# Talking to Phe12: a minibinder on *Porphyromonas* thiamine phosphate synthase

Let's start with Phe12. It sits in a loop of the target with a proline on either side, Pro11 and Pro13, and it offers a binder something aromatic and greasy to hold. Around it, the target, thiamine phosphate synthase from *Porphyromonas*, is mixed terrain. Pro8, Pro9 and Thr10 continue the loop, Trp173 and Leu169 add another hydrophobic patch, and charges are scattered about: acidic Glu17, Glu21, Asp36, Asp117 and Glu122, and basic Arg33, Arg78 and Arg79.

Nobody has measured binding for anything shown here; structures and outcomes alike are computed.

Target: MKVIVLTPPTPFPSEREMIKEIIEEGIYRLHLRRPDWSEGETRAFLESFSADQLSRIVLHDHHQLSEEYPIGGVHFNRRHPFVRHYHLPCSISCHTLEEVQIYKPQVNYLFLSPIFDSISKEGYGSAFSLDELREAGDLIDQHVFALGGVSLDKLPLLRELSFGGVALLGDFWQHAATSHYIRNYL

Starting minibinder, 89 residues: VRRGAAAAAADDLDFESLDEDEQREYERYQRQIARQQEQQQQQKFASGGLSAEERRLFQRQQAAEFMRRGNEWYRRRRRERRRRRRRRR

The predicted pose of the binder on its target:
């Protein structure tokens, strides 16, 4: 199962070192999500990495920096609506199975979220039931990553549902002090 | 932690699900935590005697705490939303 890690909401002093460690341990991609960062702050972050490490980093913001750095791709979401790129790997955030059907043939991979949110979204009624995910059939495959409420105890179910991987935020960073925590997912 | 349920929801914070006002509110809360942690770090490292490895461990512990507090904020906000809906007005 492939593993993606999103950056924590706020930077911390040893973050870059920790990101280098998990890239070396074999995560699929590091997703840099910093909506409040300037282009300059984002550029300064990218300067901390080798070309090999940059090839594993995906930009959520300041996509134009992909012309200056050999990054692993760009990610689309509500802040950055989908635009077809012919020369870059692309990913996108999806919140419904219909969006998965529309975007899966157009991107390299995508997030489906929130998967394990136990509290219904106000106005959506869109929390996925287990039955809905099982009935999705081949729509969920190696290109679809589960995001939202993912933890180690959820991995058997995600494999049963044929997810290609997981995208981690809370579970990973809440265990930042645990040595080699990411290996439990790899 | 909820008893007997895998609905621990320990990492149920999803930035894609927050609206713009909620994102700004969360970001203000984040900055407050970050300032507190910087002060704690200055106090901790001022005592001297910490190796580079010990400093990294402390910073990783702060990062983990930061995420736990963010999830607590998110859960509290969702509980407040539920209370407002139950009141019907």
């Amino acid at each position: 199962m492939k593993v993606i890690v999103l950056t924590p909401p706020t930077p911390f002093p040893s973050e870059r070192e920790m990101i280098k460690e998990i890239i070396e341990e074999g995560i699929y991609r590091l997703h840099l999500r910093r909506p409040d960062w300037s282009e300059g702050e984002t550029r300064a972050f990218l300067e901390s990495f080798s070309a090999d490490q940059l090839s594993r980093i995906v930009l959520h913001d300041h996509h134009q920096l992909s012309e200056e750095y050999p990054i692993g791709g760009v990610h689309f979401n509500r802040r950055h609506p989908f635009v077809r790129h012919y020369h870059l790997p692309c990913s996108i955030s999806c919140h419904t199975l219909e969006e998965v059907q529309i975007y899966k043939p157009q991107v390299n991979y995508l997030f489906l979220s929130p998967i394990f949110d136990s509290i219904s979204k106000e106005g959506y009624g869109s929390a996925f039931s287990l039955d809905e995910l099982r009935e999705a059939g081949d729509l969920i495959d190696q290109h679809v990553f589960a995001l939202g409420g993912v933890s180690l105890d959820k991995l058997p179910l995600l494999r049963e549902l044929s997810f290609g991987g997981v995208a981690l935020l809370g579970d990973f960073w809440q265990h930042a002090a645990t040595s080699h925590y990411i290996r439990n997912y790899l | 932690v909820r008893r007997g349920a895998a609905a621990a929801a320990a990492d149920d914070l999803d930035f894609e699900s927050l609206d713009e006002d909620e994102q700004r509110e969360y970001e203000r809360y984040q900055r407050q935590i970050a300032r507190q942690q910087e002060q704690q770090q200055q106090q901790k490292f001022a005592s001297g005697g910490l190796s580079a490895e010990e400093r990294r461990l402390f910073q990783r512990q702060q990062a983990a705490e930061f995420m736990r507090r963010g999830n607590e904020w998110y859960r509290r906000r969702r509980r407040e939303r539920r209370r407002r809906r139950r009141r019907r007005r």

In the starting model, the binder's third helix does much of the work. Its Arg56 and Arg60 pair with target Glu17 and Glu21, Ala63 rests on Phe12, and Met67 reaches Pro9, Leu169 and Trp173. Each variant changes one binder residue in the running best, and replaces it only if predicted to be better.

## Ala34→Leu

Ala34 is on the binder's second helix, making only slight contact with target Thr10. The substitution puts a much bulkier hydrophobic side chain there.

Ala34→Leu appears detrimental to binding in the prediction, so the starting design remains the running best. The model cannot place Leu34 with confidence, so there are no new contacts to read. The added bulk may simply fit poorly beside Thr10.

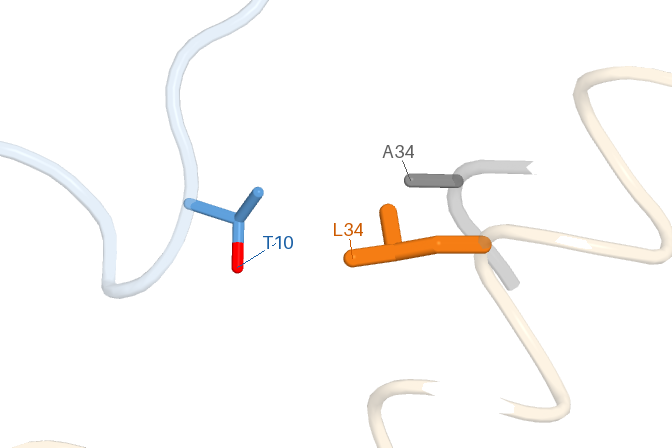
Close-up of Ala34→Leu, with the old side chain gray, the new one orange and target residue Thr10 blue. The close-ups each come from a single predicted structure, whose polar contacts are dashed; the text follows the consensus of the predictions, so the two can differ.

## Glu16→Phe

Glu16 lies in the loop before the second helix. Its backbone hydrogen-bonds to target Arg78, and it also rests against His95. The substitution trades an acid for an aromatic ring.

Following Glu16→Phe, the complex with the target is predicted to be less stable, and the running best stays. Phe16 has no reliable modelled position. One plausible cost is the lost negative charge, in a neighborhood that includes basic Arg33 and Arg78.

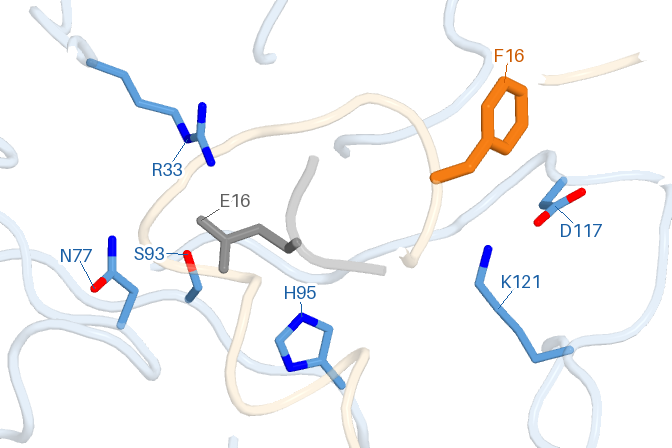
Close-up of Glu16→Phe, laid onto the earlier design's pose, with target residues Arg33, Asn77, Ser93, His95, Asp117 and Lys121.

## Leu13→Val

In the same loop, Leu13 just reaches target Leu169. The substitution trims the side chain but keeps it hydrophobic.

Tagged Leu13→Val, the binder is predicted to bind the target about as before, and the running best is kept. Val13 has the same marginal contact with Leu169. With so little touching to begin with, a small change in size probably has little to act on.

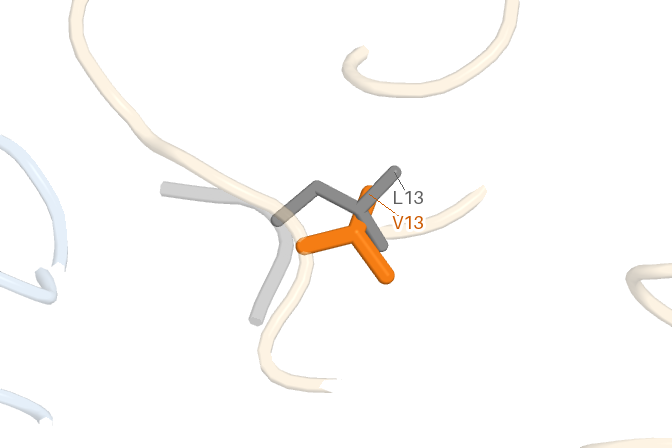
Close-up of Leu13→Val, with no target residue close enough to be drawn.

## Arg60→Gln

Now to the third helix. Arg60 forms a salt bridge with target Glu21 and lies against Met18, Ala176 and Ala177. The substitution keeps a polar side chain but removes its charge.

Arg60→Gln appears strongly detrimental to binding by the model's reckoning, and the running best is unchanged. Gln60 cannot be positioned confidently. The likely reason is charge: neutral glutamine cannot form a salt bridge with Glu21.

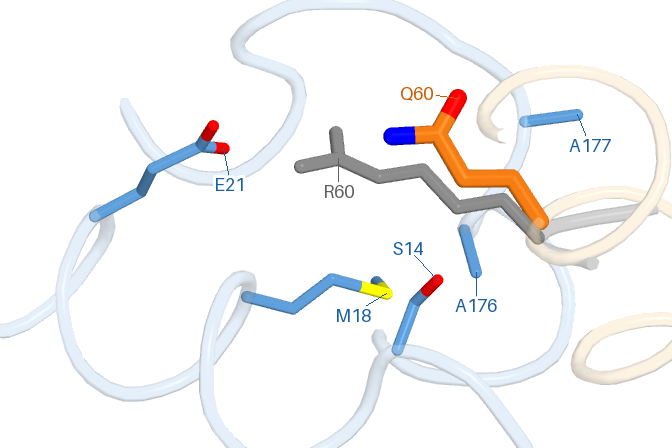
Close-up of Arg60→Gln, with target residues Ser14, Met18, Glu21, Ala176 and Ala177.

## Arg85→Glu

Further along that helix, Arg85 has no lasting contact with the target in the running best. The substitution reverses its charge.

Following Arg85→Glu, the complex is predicted to be less stable, so the arginine stays. The model gives no trustworthy placement for Glu85. Putting a negative charge in the vicinity of acidic Glu122 may be unfavorable, though the old contacts alone would not have told us so.

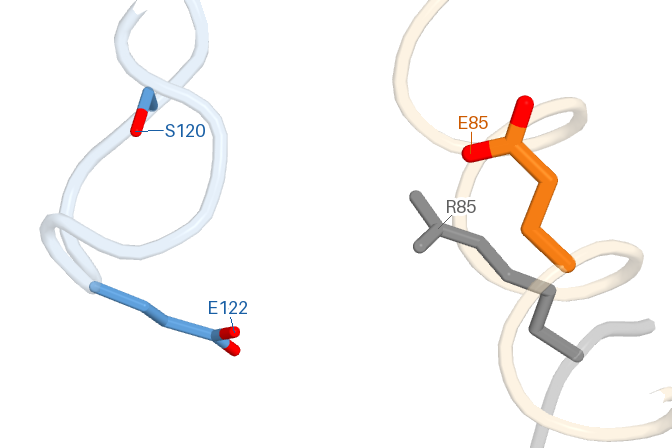
Close-up of Arg85→Glu, with target residues Ser120 and Glu122.

## Gln37→Met

Back to the second helix, where Gln37 makes no steady contact with the target. The substitution replaces a polar side chain with a flexible hydrophobic one.

Tagged Gln37→Met, the binder is predicted to bind the target far more readily, and this variant becomes the running best. Met37 now lies against Phe12, our opening residue, which likely favors a hydrophobic partner over a polar one. Elsewhere, binder Gln41 meets Pro13, Glu27 is no longer held close to like-charged Asp36, and Phe66 loses Thr10.

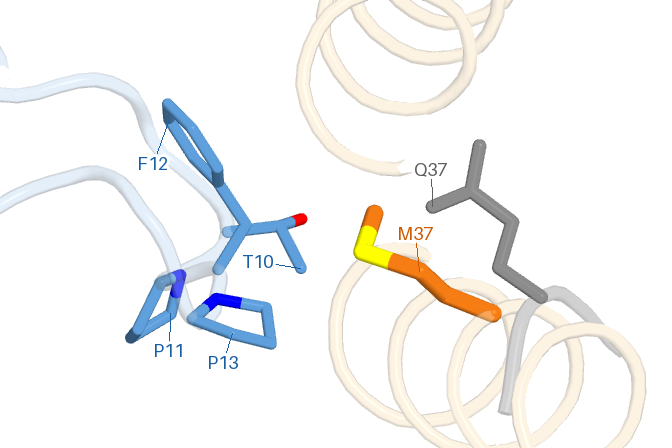
Close-up of Gln37→Met, with target residues Thr10, Pro11, Phe12 and Pro13.

## Asn71→Leu

Asn71, on the third helix, only grazes target Gly170 and Gln174. This substitution too exchanges polar for hydrophobic.

Asn71→Leu appears beneficial to binding, again as a prediction, and joins Met37 in the running best. Leu71 settles more firmly against Gln174, and its greater hydrophobic surface may account for the gain. Not everything improves: Glu27 is back beside Asp36, two acids in close company.

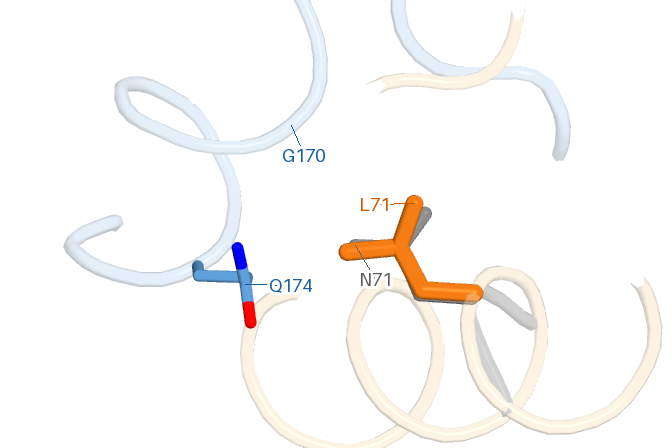
Close-up of Asn71→Leu, with target residues Gly170 and Gln174.

## Glu27→Phe

That brings us to Glu27 itself, on the second helix, touching Asp36 despite the matching negative charges. The substitution removes the acid and installs an aromatic ring.

Following Glu27→Phe, the complex is predicted to be far more stable, and the variant becomes the running best. Phe27 contacts Pro9, Pro35 and Asp36. Losing the like charge and gaining hydrophobic contact could both help; this variant cannot separate them. The binder also shifts: Asp11 and Asp12 engage Asp117, Leu13 reaches Pro9, and Glu16 gives up its backbone bond to Arg78.

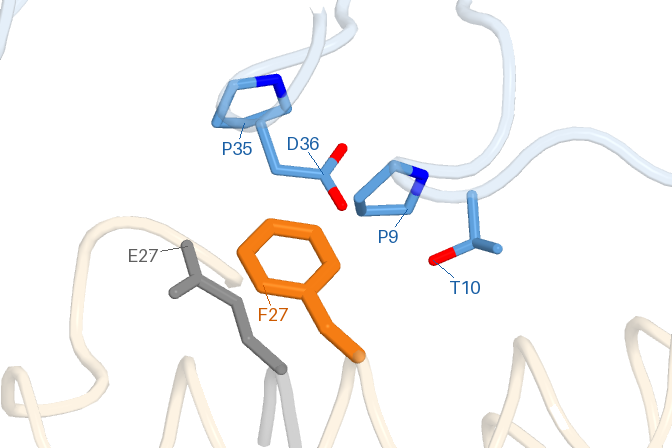
Close-up of Glu27→Phe, with target residues Pro9, Thr10, Pro35 and Asp36.

## Asp12→Ser

In the shifted pose, Asp12 hydrogen-bonds twice, through its backbone to Asp117 and through its side chain to the backbone of Gly170. The substitution offers a shorter, uncharged side chain.

Tagged Asp12→Ser, the binder is predicted to bind the target less readily, and the running best holds. Ser12 touches Gly148 instead, and neither hydrogen bond survives. The shorter side chain may not reach as aspartate does. Neighboring Asp11 also loses its contacts with Asp117 and its hydrogen bonds to Ser118.

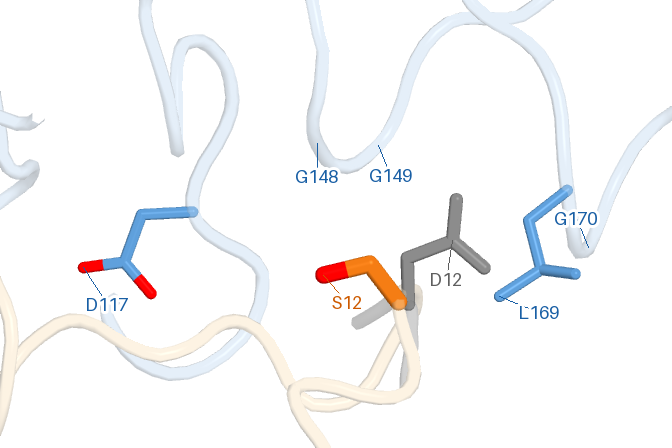
Close-up of Asp12→Ser, with target residues Asp117, Gly148, Gly149, Leu169 and Gly170.

## Asp11→Ala

So what is Asp11 worth? Its side chain hydrogen-bonds to Ser118, but it also sits near like-charged Asp117. The substitution removes both features.

Asp11→Ala appears roughly inconsequential for binding in the prediction, and the running best keeps its aspartate. Ala11 rests on Ile119, while binder Arg82 gains a salt bridge with Glu122. Perhaps the lost hydrogen bonds are offset by relief from the like charge.

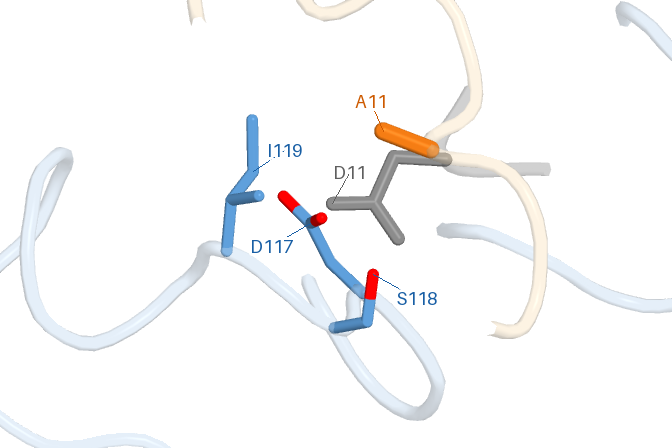
Close-up of Asp11→Ala, with target residues Asp117, Ser118 and Ile119.

## Gln59→Ile

On the third helix, Gln59 hydrogen-bonds to target Ser14 and lies against it. The substitution gives up polarity for a branched hydrophobic side chain.

Following Gln59→Ile, the complex is predicted to be about equally stable, so the running best remains. Ile59 keeps touching Ser14 and adds Met18. Hydrophobic contact may be compensating for the missing hydrogen bond.

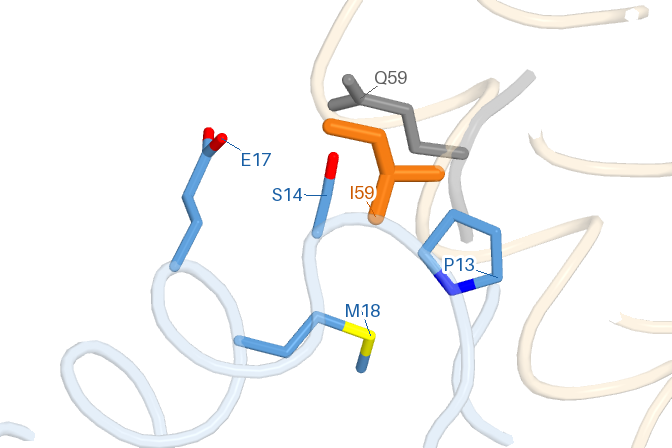
Close-up of Gln59→Ile, with target residues Pro13, Ser14, Glu17 and Met18.

## Phe15→Asn

Phe15, in the binder's loop, lies against target Pro9 and Pro35. The substitution swaps the ring for a small polar side chain.

Tagged Phe15→Asn, the binder is predicted to bind the target far less readily, and the running best keeps its phenylalanine. The pose moves: Asn15 lands on His95, and Asp11 leaves Asp117 for the Gly149 to Gly170 side of the site. Asparagine probably cannot replace the hydrophobic surface that the ring offers the two prolines.

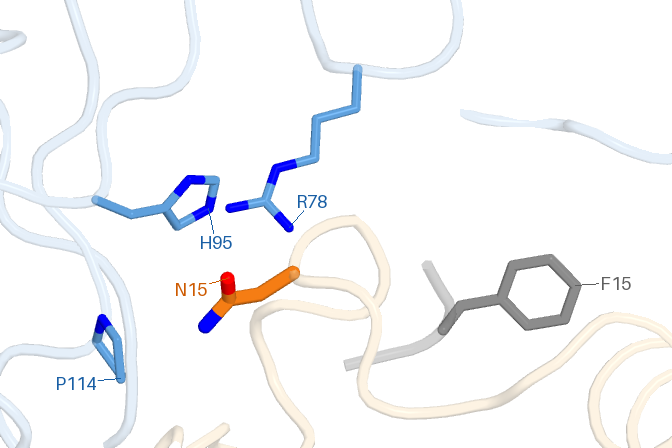
Close-up of Phe15→Asn, with the old binder laid onto the new pose and target residues Arg78, His95 and Pro114.

## Glu38→Gln

Glu38, on the second helix, leans on target Pro13. The substitution removes the charge and nearly preserves the size.

Glu38→Gln appears to be about inconsequential for predicted binding, and the running best stands. Gln38 touches Pro13 more lightly, while Val1 gains a backbone hydrogen bond with Ile115. Since proline carries no charge, losing one here may matter little.

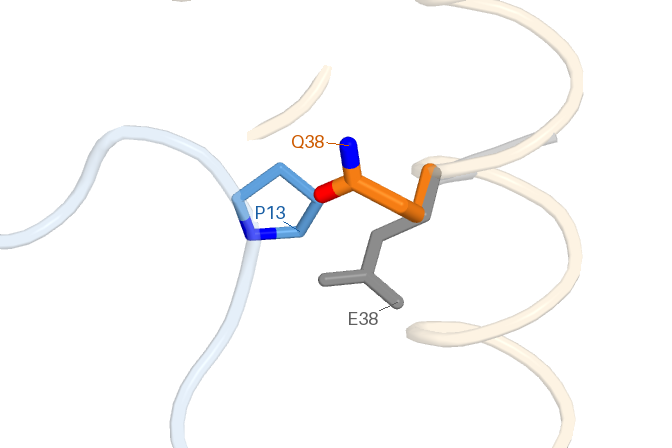
Close-up of Glu38→Gln, with target residue Pro13.

## Glu16→Asp

We return to position 16. In the current pose, Glu16 forms salt bridges with both Arg33 and Arg79. The substitution keeps the acid on a shorter side chain.

Following Glu16→Asp, the complex is predicted to be about equally stable, and glutamate stays in the running best. Asp16 retains Arg79 but not Arg33. Keeping the negative charge may be enough.

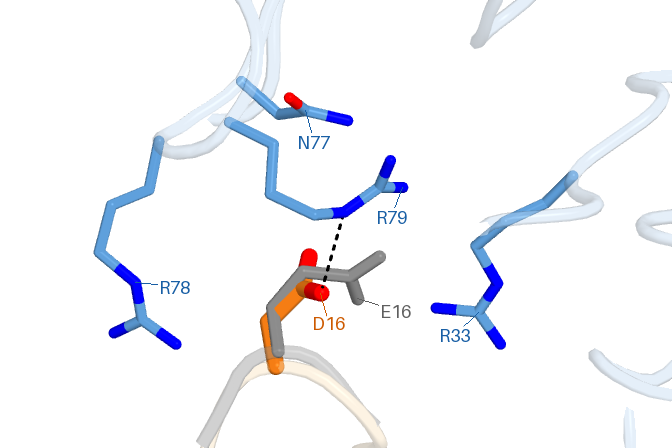
Close-up of Glu16→Asp, with target residues Arg33, Asn77, Arg78 and Arg79.

## Ala10→Lys

Ala10, on the first helix, has no steady target contact. The substitution adds a long, positively charged side chain.

Tagged Ala10→Lys, the binder is predicted to bind the target about as before, and the running best is retained. Lys10 finds no lasting partner either, which fits the lack of effect.

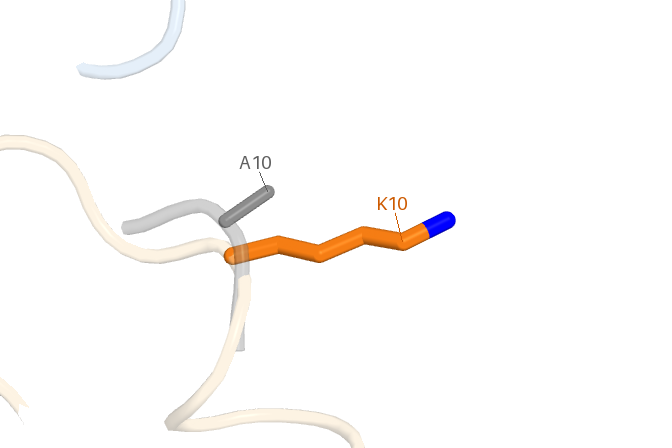
Close-up of Ala10→Lys, with no target residue close enough to be drawn.

## Arg3→Pro

Arg3, near the start of the chain, is also without a steady contact. The substitution brings in a rigid, uncharged residue.

Arg3→Pro appears more or less inconsequential for binding, as predicted, and the running best is unchanged. Pro3 touches nothing consistently. Asp11 loses its hydrogen bonds to Ser118, yet the prediction barely responds, much as when Asp11 itself is replaced.

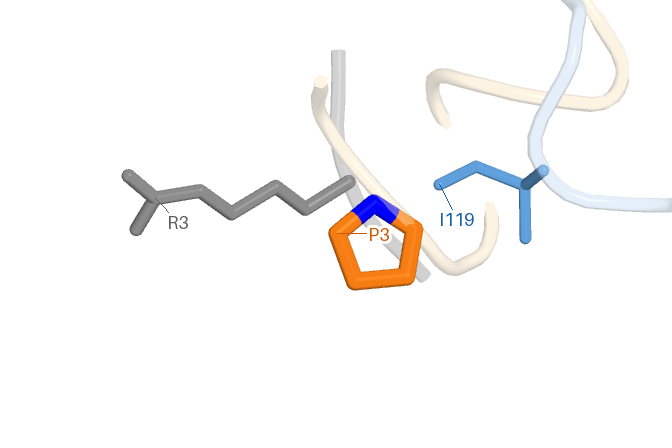
Close-up of Arg3→Pro, with target residue Ile119.

## Where the design ends up

The overall best carries Gln37→Met, Asn71→Leu and Glu27→Phe, and is predicted to be far better than the starting design. Whether it truly binds is unknown.

Final minibinder: VRRGAAAAAADDLDFESLDEDEQREYFRYQRQIARQMEQQQQQKFASGGLSAEERRLFQRQQAAEFMRRGLEWYRRRRRERRRRRRRRR

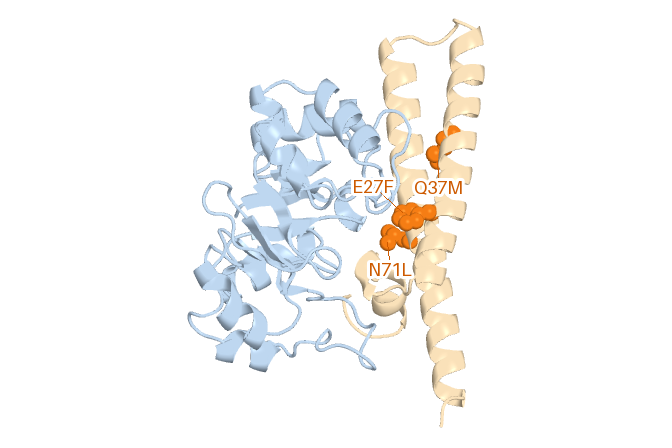
The whole final complex, with the target pale blue, the binder pale orange and the side chains that differ from the start shown as orange spheres.

## What this target wants from a binder

Around Pro9 to Pro13 and Pro35, the predictions favor hydrophobic side chains: Phe15, Phe27 and Met37. Bulk is not welcome everywhere, though, since leucine at position 34 fares worse. Near Gln174, Leu71 is preferred to asparagine.

Charge should match its surroundings. Arginine at position 60 is strongly favored over glutamine, near acidic Glu21. Position 16 seems to want an acid for the target's arginines: aspartate does about as well as glutamate, while phenylalanine, tried in the earlier pose, does worse. Arginine is preferred to glutamate at position 85, where the final model pairs it with Glu122. Asp12 is better kept than changed to serine.

What to avoid is an acid facing Asp36, although the gain at position 27 may owe as much to the new ring as to the lost charge. Positions 3, 10, 11, 13, 38 and 59 tolerate the substitutions tried, so the predictions give little reason to spend effort there first.